Mutations in a nanobody designed against FAD assembly factor SdhE

The target is FAD assembly factor SdhE from Hyphomicrobiales.

Target sequence: MIASKAVSCGLDIRRRRIFFRAWHRGIREMDLIFGRYANTHIARLDSKQLDELEYIMSFEDRDLLSWIIGEVKTPNNVDTPIFRDILAYRAGFYLINDRIL

Starting nanobody, numbered sequentially along the chain: DVQLVESGGGLVQPGGSLRLSCAASGFSFQFYRMGWFRQAPGKEREFIGAIDPPGDRTYYADSEQGRFTISRDNSKNTLYLQMNSLRPEDTAVYYCAKSATPSYDARDEDDFDYWGQGTLVTVSS

This is the structural model for those sequences.
Amino acid sequence: MIASKAVSCGLDIRRRRIFFRAWHRGIREMDLIFGRYANTHIARLDSKQLDELEYIMSFEDRDLLSWIIGEVKTPNNVDTPIFRDILAYRAGFYLINDRIL
Amino acid sequence: DVQLVESGGGLVQPGGSLRLSCAASGFSFQFYRMGWFRQAPGKEREFIGAIDPPGDRTYYADSEQGRFTISRDNSKNTLYLQMNSLRPEDTAVYYCAKSATPSYDARDEDDFDYWGQGTLVTVSS
């Protein structure tokens, strides 16, 4: 589900830019991972957390995806609180699906 | 507020060495690319090189001849420039710079948006 217009409404310009980039990665899986995270969290992150999120989002999508799905070990410089929050948030979606099966 | 404060400049003889420091505050230093620039009298500001946020990759201007080494200590919020085999043409004000956004890749010399006040290096006999 793409985020409602209400989620982005009232955000400052930095948060709007990050929100837009989160949904427009160019790979559908990455759009969903970062976009869904941004839907829930972008309004509540402080300045330092926004710095960290932008840093994480600056890595190549192929590398990010390989770390997120566990195909390649996450480097120490990527294994940060925001990165771990993204993993935990995504895992919640797959845990629900696994329980159904 | 973002602050970048360079130090370590001074008078040095040709062939000598200097180590410049840049103390950073007011932003999440560990997530930003950092760079060094210089400006000689009557010239435009010249890119020297940059270092990625973890400090494991450095990139130098094509004109750089291997005499300068950039490093950083994220635990001290400090950027360094080690300059060796100094020549009179290295006389300039040296500036520490912060990238506009947090980013891993250190290669884009046009992505810096804040410079410190600079520290003067004079290489003269």

All structures and binding effects described here are computed predictions, not measurements.

Trial 1. F31Y+Y104L is predicted to destabilize the complex relative to the starting design, which remains the template for further mutation. In the template, binder F31 in CDR1 lies against target helix residues D51, E52 and Y55. Binder Y104 in CDR3 rests on target Y55 and F59, and its backbone hydrogen-bonds to target S58. The mutations add a hydroxyl to one ring and replace the other with a smaller aliphatic group. The variant cannot be placed reliably on the target, so its contacts offer no explanation.

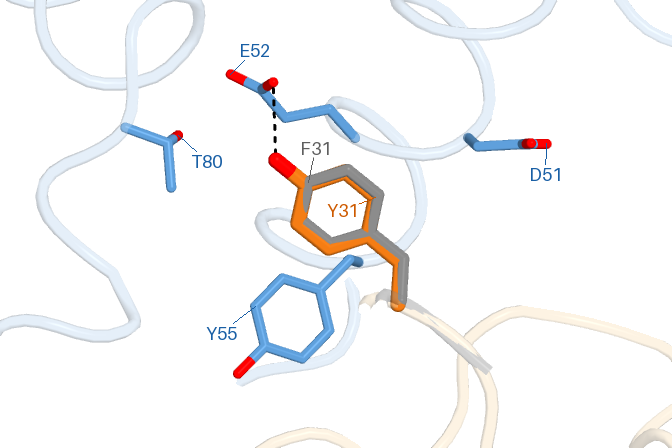
F31Y beside target D51, E52, Y55 and T80, with the old side chain in gray, the new one in orange and target residues in blue. Each close-up shows one of several predicted models, with close polar atoms joined by dashes; the text counts only contacts that most of the models share.

Trial 2. The binder is modified by Y32F+Y104H, and its predicted affinity rises. Binder F32 in CDR1 still touches target D51 but lacks the hydroxyl that hydrogen-bonded to it. Binder H104 keeps the tyrosine's contacts with target Y55, S58 and F59, while its imidazole adds hydrogen bonds to the side chain and backbone of S58. The backbone of binder S28 also gains a hydrogen bond to target D51. A compact polar ring may suit the end of the target helix better than tyrosine does, although neither mutation is tested alone. This variant becomes the template.

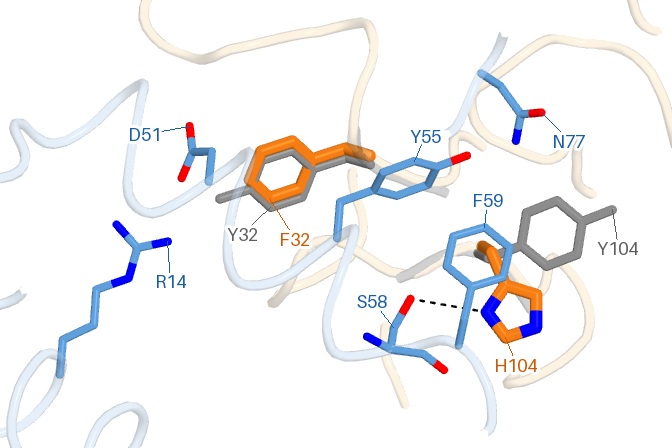
Y104H and Y32F with target R14, D51, Y55, S58, F59 and N77.

Trial 3. All told, the S28A+T101E variant is predicted to bind more strongly. Binder A28 gives up the serine's side-chain hydrogen bond to target D51, keeps the backbone bond, and now rests against target K48 as well as D51. In CDR3, binder T101 only grazes target E54, whereas E101 forms a salt bridge with target R21, despite lying near the like charge of E54. Binder F31 exchanges contact with target D51 for T80. The gain could come from the alanine's packing, the new charge pair or both, and both mutations are carried forward.

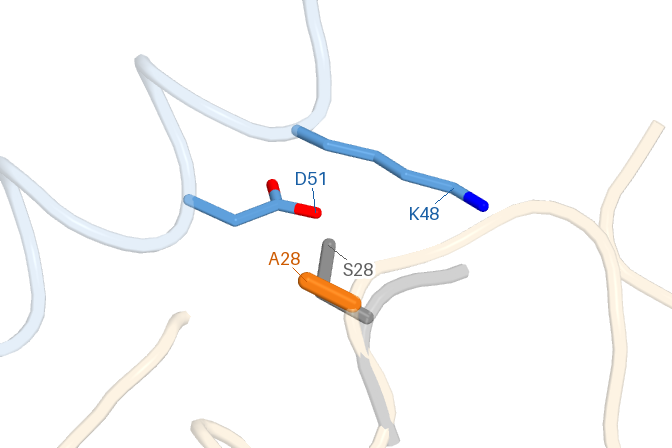
S28A with target K48 and D51.

Trial 4. With F31M+P53Y swapped in, the nanobody ends up a much weaker predicted binder. In the template, binder F31 contacts target E52, Y55 and T80, and binder P53 in CDR2 also leans on Y55. No dependable bound structure emerges for the variant. Trading a flat ring for a flexible chain, and a compact proline for a bulky tyrosine, may spoil the fit around target Y55. The template is kept.

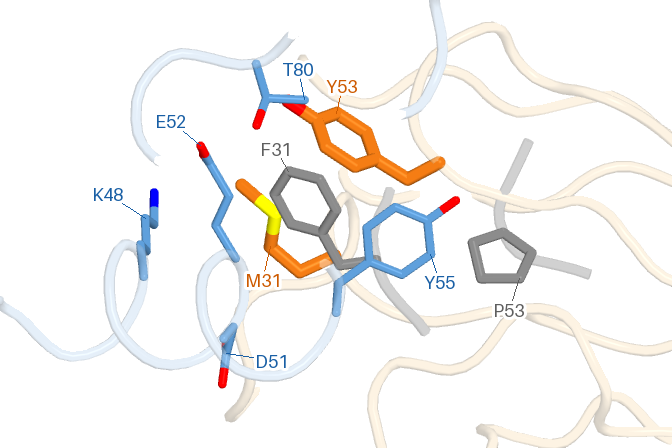
F31M and P53Y with target K48, D51, E52, Y55 and T80.

Trial 5. Variant P102G+H104Y is modelled as a severely compromised binder. Binder P102 normally sits against target D51, E54 and Y55, while binder H104 hydrogen-bonds to target S58. The variant's position on the target is uncertain. Glycine removes the proline's packing surface and loosens the backbone, and tyrosine restores a side chain that made no hydrogen bonds to target S58 in the starting design. Either could contribute, and neither is retained.

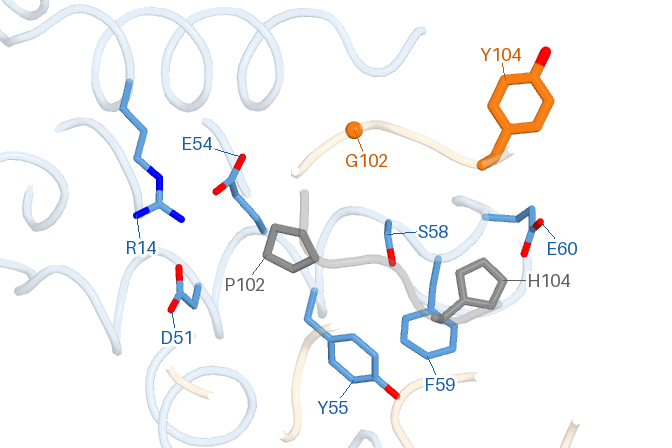
H104Y and P102G, overlaid on the template's pose, with target residues including D51, E54, Y55, S58 and F59.

Trial 6. P102V greatly destabilizes the modelled complex. Binder V102 still touches target E54 and Y55 but no longer reaches D51. The effect spreads along CDR3: binder H104 loses its packing against target Y55 and its backbone hydrogen bond to target S58. Binder E101 is no longer close to the like charge of target E54, but this does not compensate. Since valine is hydrophobic and similar in size, the result suggests that the proline ring matters for shaping the loop as well as for packing. The template keeps P102.

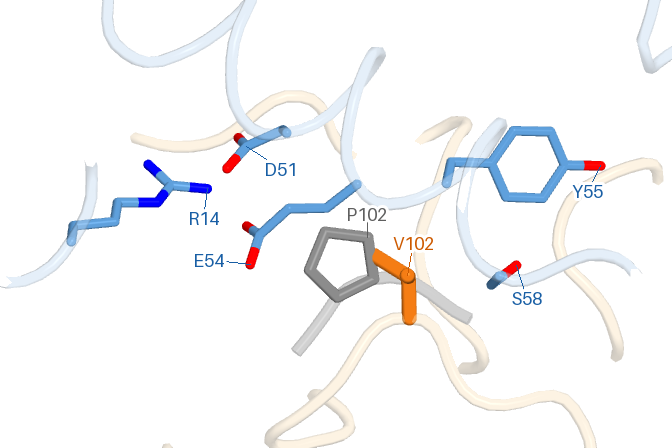
P102V with target R14, D51, E54, Y55 and S58.

Trial 7. The binder is altered through F27T+E101R, and its computed affinity falls. In CDR1, binder F27 makes only glancing contact with target K48 and D51, whereas T27 hydrogen-bonds to D51. Binder R101 loses the glutamate's salt bridge and brings a positive charge close to target R17 and R21. Repulsion from these arginines plausibly outweighs the added hydrogen bond, though removing the binder's F27 ring may have its own cost. The template stands.

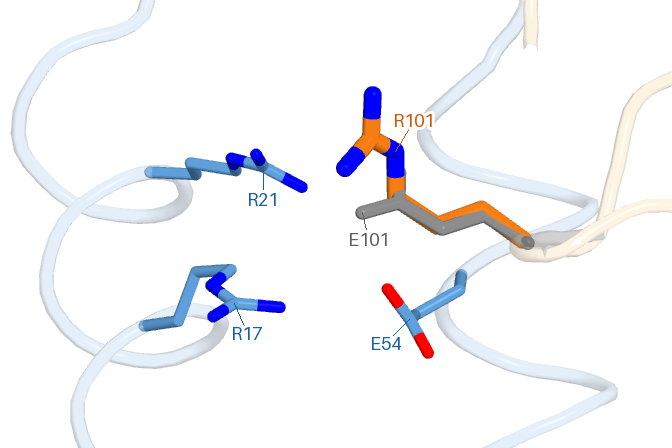
E101R with target R17, R21 and E54.

Trial 8. Overall, the F31Y variant is predicted to bind about as well as the template. Binder Y31 preserves the contacts with target E52, Y55 and T80 and adds one with D51, to no evident benefit. The site appears to accept either aromatic ring. This points to Y104L as the likelier cause of the loss in trial 1, although that trial used a different template. F31 is retained.

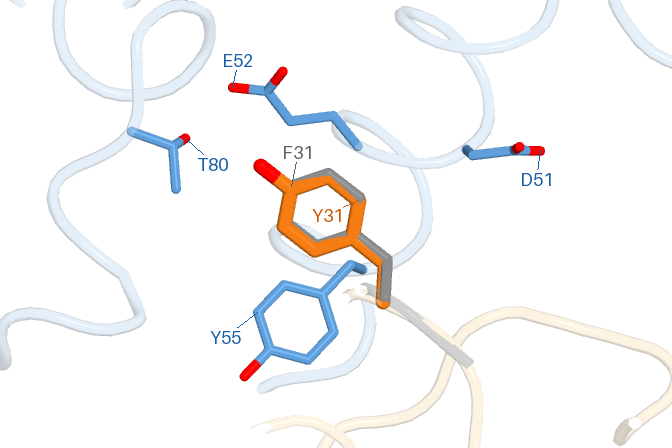
F31Y with target D51, E52, Y55 and T80.

Trial 9. With F27W+F31Y in place, predicted binding ends up much like that of the template. Binder W27, like the phenylalanine it replaces, only brushes target K48 and D51, and binder Y31 repeats its contacts from trial 8. The larger ring at position 27 adds no substantial contact, consistent with a place at the edge of the interface. Neither mutation is adopted.

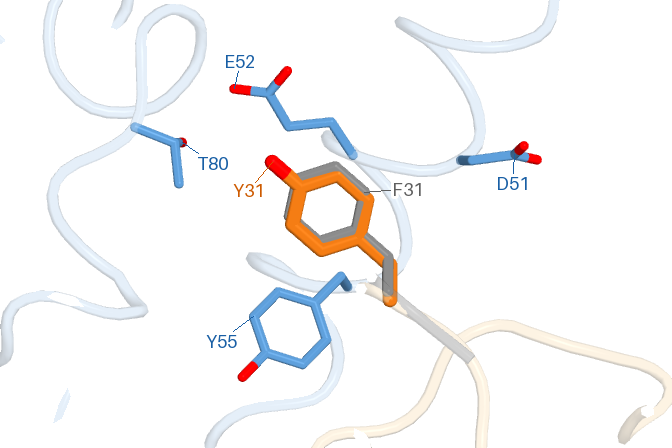
The F31Y mutation of this pair, with target D51, E52, Y55 and T80.

Trial 10. Variant E101Q behaves in the prediction as a binder roughly equivalent to the template. Binder Q101 has only marginal contact with target R17 and R21. Removing the charge eliminates both the salt bridge to target R21 and the unfavorable pairing with target E54, and these effects may cancel. Together with trial 7, this suggests that avoiding a positive charge here matters more than supplying a negative one. The template keeps E101.

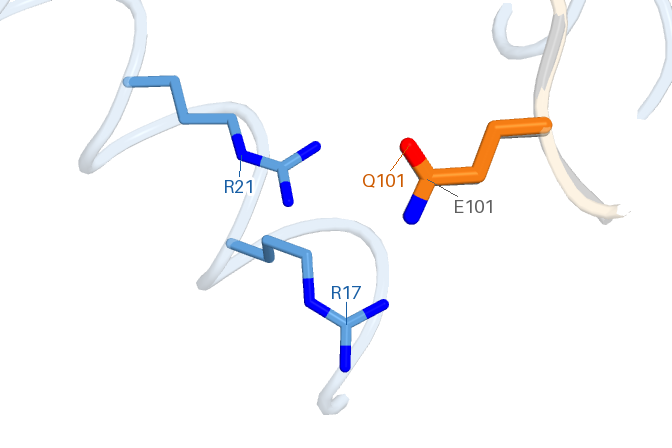
E101Q with target R17 and R21.

Trial 11. A28Y+P54V is expected to destabilize the complex severely. In the template, binder A28 fits against target K48 and D51, and binder P54 in CDR2 touches target loop residue N77. The variant has no trustworthy binding geometry. Tyrosine may be too large for a position whose backbone approaches the target helix, and valine may reshape the CDR2 turn, but the two effects cannot be separated. The template is unchanged.

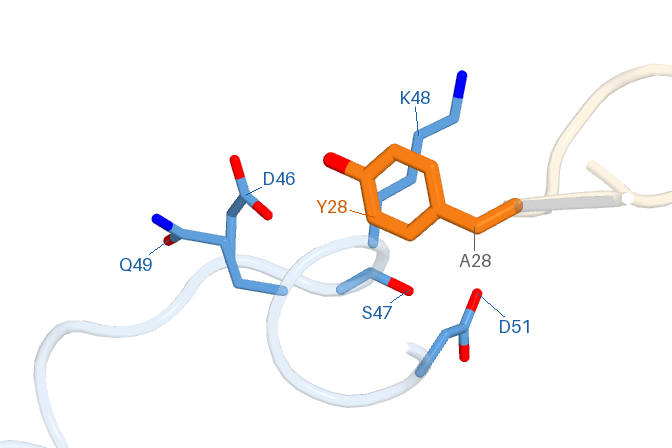
A28Y, overlaid on the template's pose, with target D46, S47, K48, Q49 and D51.

Trial 12. The binder is modified by A28S+H104Y, and its predicted affinity drops sharply. Both mutations restore starting residues. Binder S28 regains its side-chain hydrogen bond to target D51 but loses the backbone bond and the contact with target K48. Binder Y104 keeps the packing on target Y55 and F59 and the backbone bond to S58, but lacks the histidine's side-chain hydrogen bonds. Binder F31 shifts from target T80 back to D51. The result supports A28 and H104 as a pair without showing which matters more, and both stay.

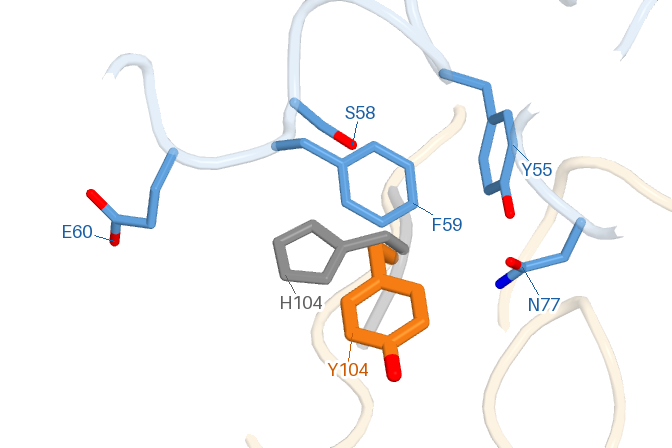
H104Y with target Y55, S58, F59, E60 and N77.

Trial 13. On balance, the P53D variant is computed to bind more weakly. Binder D53 remains against target Y55 and even adds a hydrogen bond to it. However, binder P54 loses contact with target N77, and binder H104 loses its hydrogen bond to the backbone of target S58. Proline may hold CDR2 in a shape that supports these contacts, and partly burying a carboxylate may cost more than the new bond returns. P53 is retained.

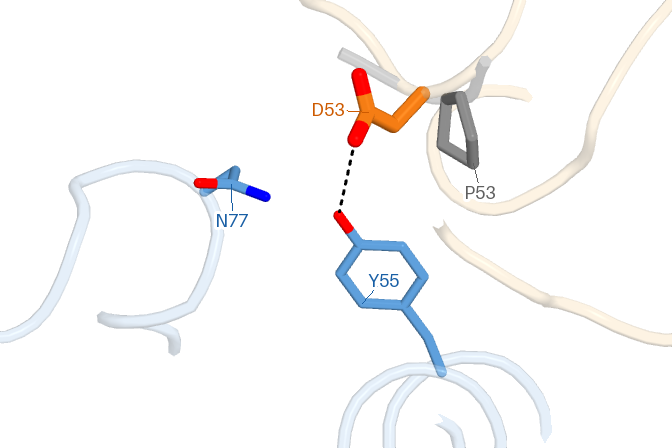
P53D with target Y55 and N77.

Trial 14. Swapping in F31K+H104F leaves a far weaker predicted binder. No reliable complex is obtained, so only the template's contacts can guide interpretation. Lysine at binder position 31 could in principle pair with target E52, but it removes the ring that lies against target Y55 and T80. Phenylalanine at binder position 104 remains aromatic but has no side-chain atoms able to hydrogen-bond to target S58. Either loss may matter, and the template is kept.

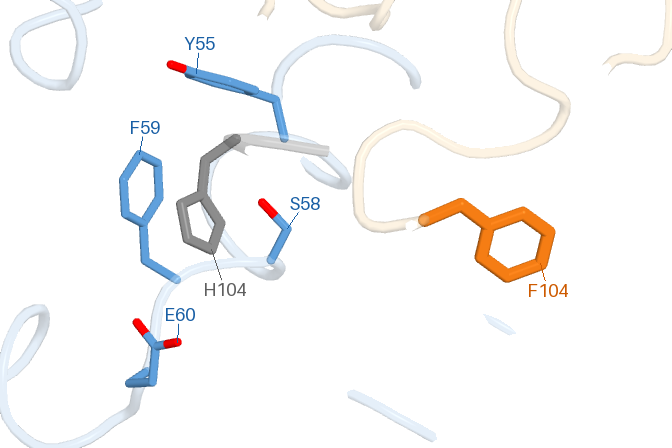
H104F, overlaid on the template's pose, with target Y55, S58, F59 and E60.

Trial 15. Variant F31H+F32H is modelled as a heavily impaired binder. In the template, these two binder phenylalanines together cover target D51, E52, Y55 and T80, but where the histidines would sit is unresolved. Their smaller, more polar rings may pack less well, which would mean that this patch favors nonpolar surface despite its acidic residues. Both phenylalanines stay.

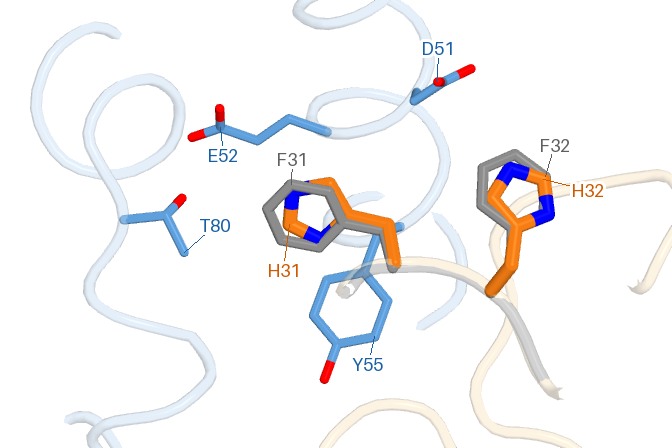
F31H and F32H, overlaid on the template's pose, with target D51, E52, Y55 and T80.

Trial 16. A28R strongly destabilizes the predicted complex. Binder A28 lies close enough to the target helix to touch K48 and form a backbone hydrogen bond to D51, whereas the arginine variant has no well-defined bound position. Although target D51 offers an opposite charge, the long side chain probably lacks room and may be repelled by target K48. A size limit would also fit the result with tyrosine in trial 11. The template keeps A28.

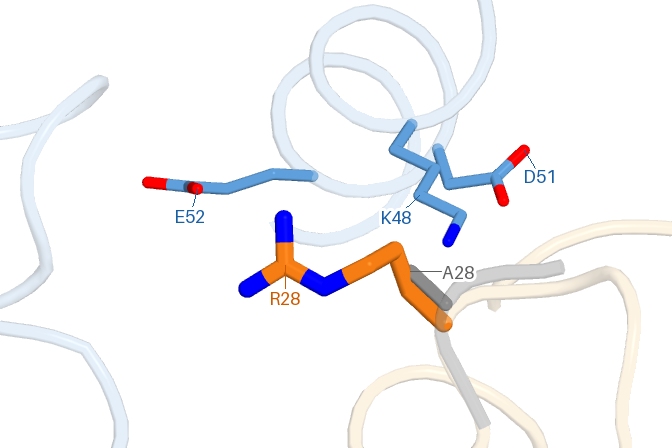
A28R with target K48, D51 and E52.

Trial 17. The binder is changed through F32Y+D52N, and its expected affinity falls. Binder Y32 recovers its hydrogen bond to target D51, and binder F31 regains contact with the same residue. Binder position 52 in CDR2 has no persistent target contact as either aspartate or asparagine. The contacts therefore do not explain the loss. As in trial 2, the design with F32 fares better, but again a second mutation prevents assigning the effect. Neither mutation is kept.

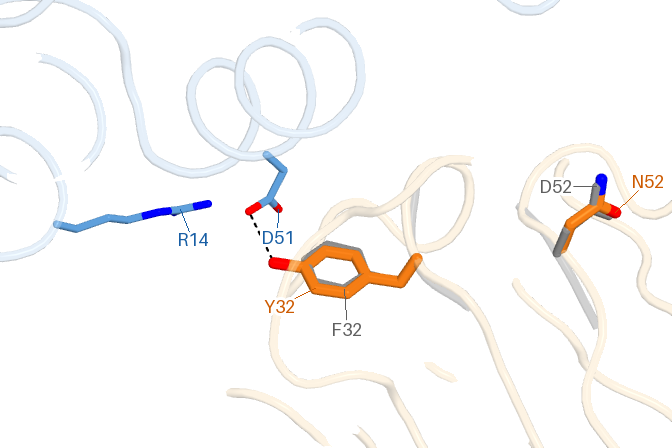
F32Y and D52N with target R14 and D51.

Trial 18. All told, the R107P variant is predicted to bind more strongly. Neither arginine nor proline at this CDR3 position of the binder makes lasting contact with the target, so direct contacts do not account for the gain. Proline may restrict the loop to a favorable shape, or removing a positive charge may help indirectly. The mutation is carried forward.

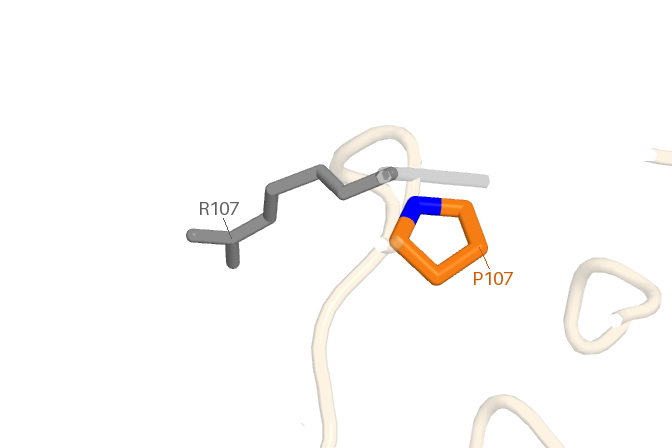
R107P, with no target residue near enough to be drawn.

The best design overall is that of trial 18, which carries S28A+Y32F+T101E+Y104H+R107P. It is predicted to bind far better than the starting nanobody, and its interface is modelled with confidence.

Final sequence: DVQLVESGGGLVQPGGSLRLSCAASGFAFQFFRMGWFRQAPGKEREFIGAIDPPGDRTYYADSEQGRFTISRDNSKNTLYLQMNSLRPEDTAVYYCAKSAEPSHDAPDEDDFDYWGQGTLVTVSS

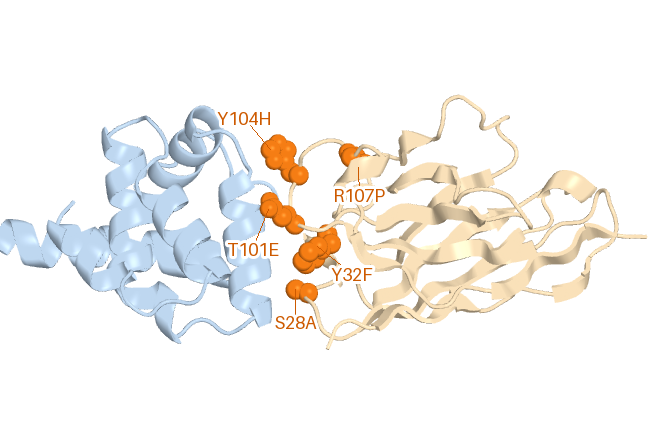
The whole final complex, with the target in pale blue, the binder in pale orange and side chains that differ from the start as orange spheres.

Against SdhE, the predictions favor a binder that fits closely along the target's helical surface from K48 to S58. In CDR1, they favor a small residue at position 28, where alanine touches target K48 and its backbone hydrogen-bonds to target D51. Binder position 31 suits phenylalanine or tyrosine against target E52, Y55 and T80. Phenylalanine at position 32 is favored against target D51, though only paired mutations support this.

In CDR2 and CDR3, the predictions favor keeping binder P53 on target Y55 and binder P102 on target D51, E54 and Y55, with less direct support for binder P54 on target N77. Histidine is the preferred residue at binder position 104, combining packing on target Y55 and F59 with hydrogen bonding to S58. Binder position 101 accepts glutamate or glutamine near target R21, and proline at 107 helps without steady target contact.

The predictions argue against bulky residues at binder position 28 and against replacing the interface prolines. On the evidence of paired mutations, they also disfavor a positive charge at 101 and lysine, methionine or histidine at 31. An added hydrogen bond is not enough to justify a mutation, since the variants carrying T27, D53 or a restored Y32 each gain one and are still predicted to bind more weakly.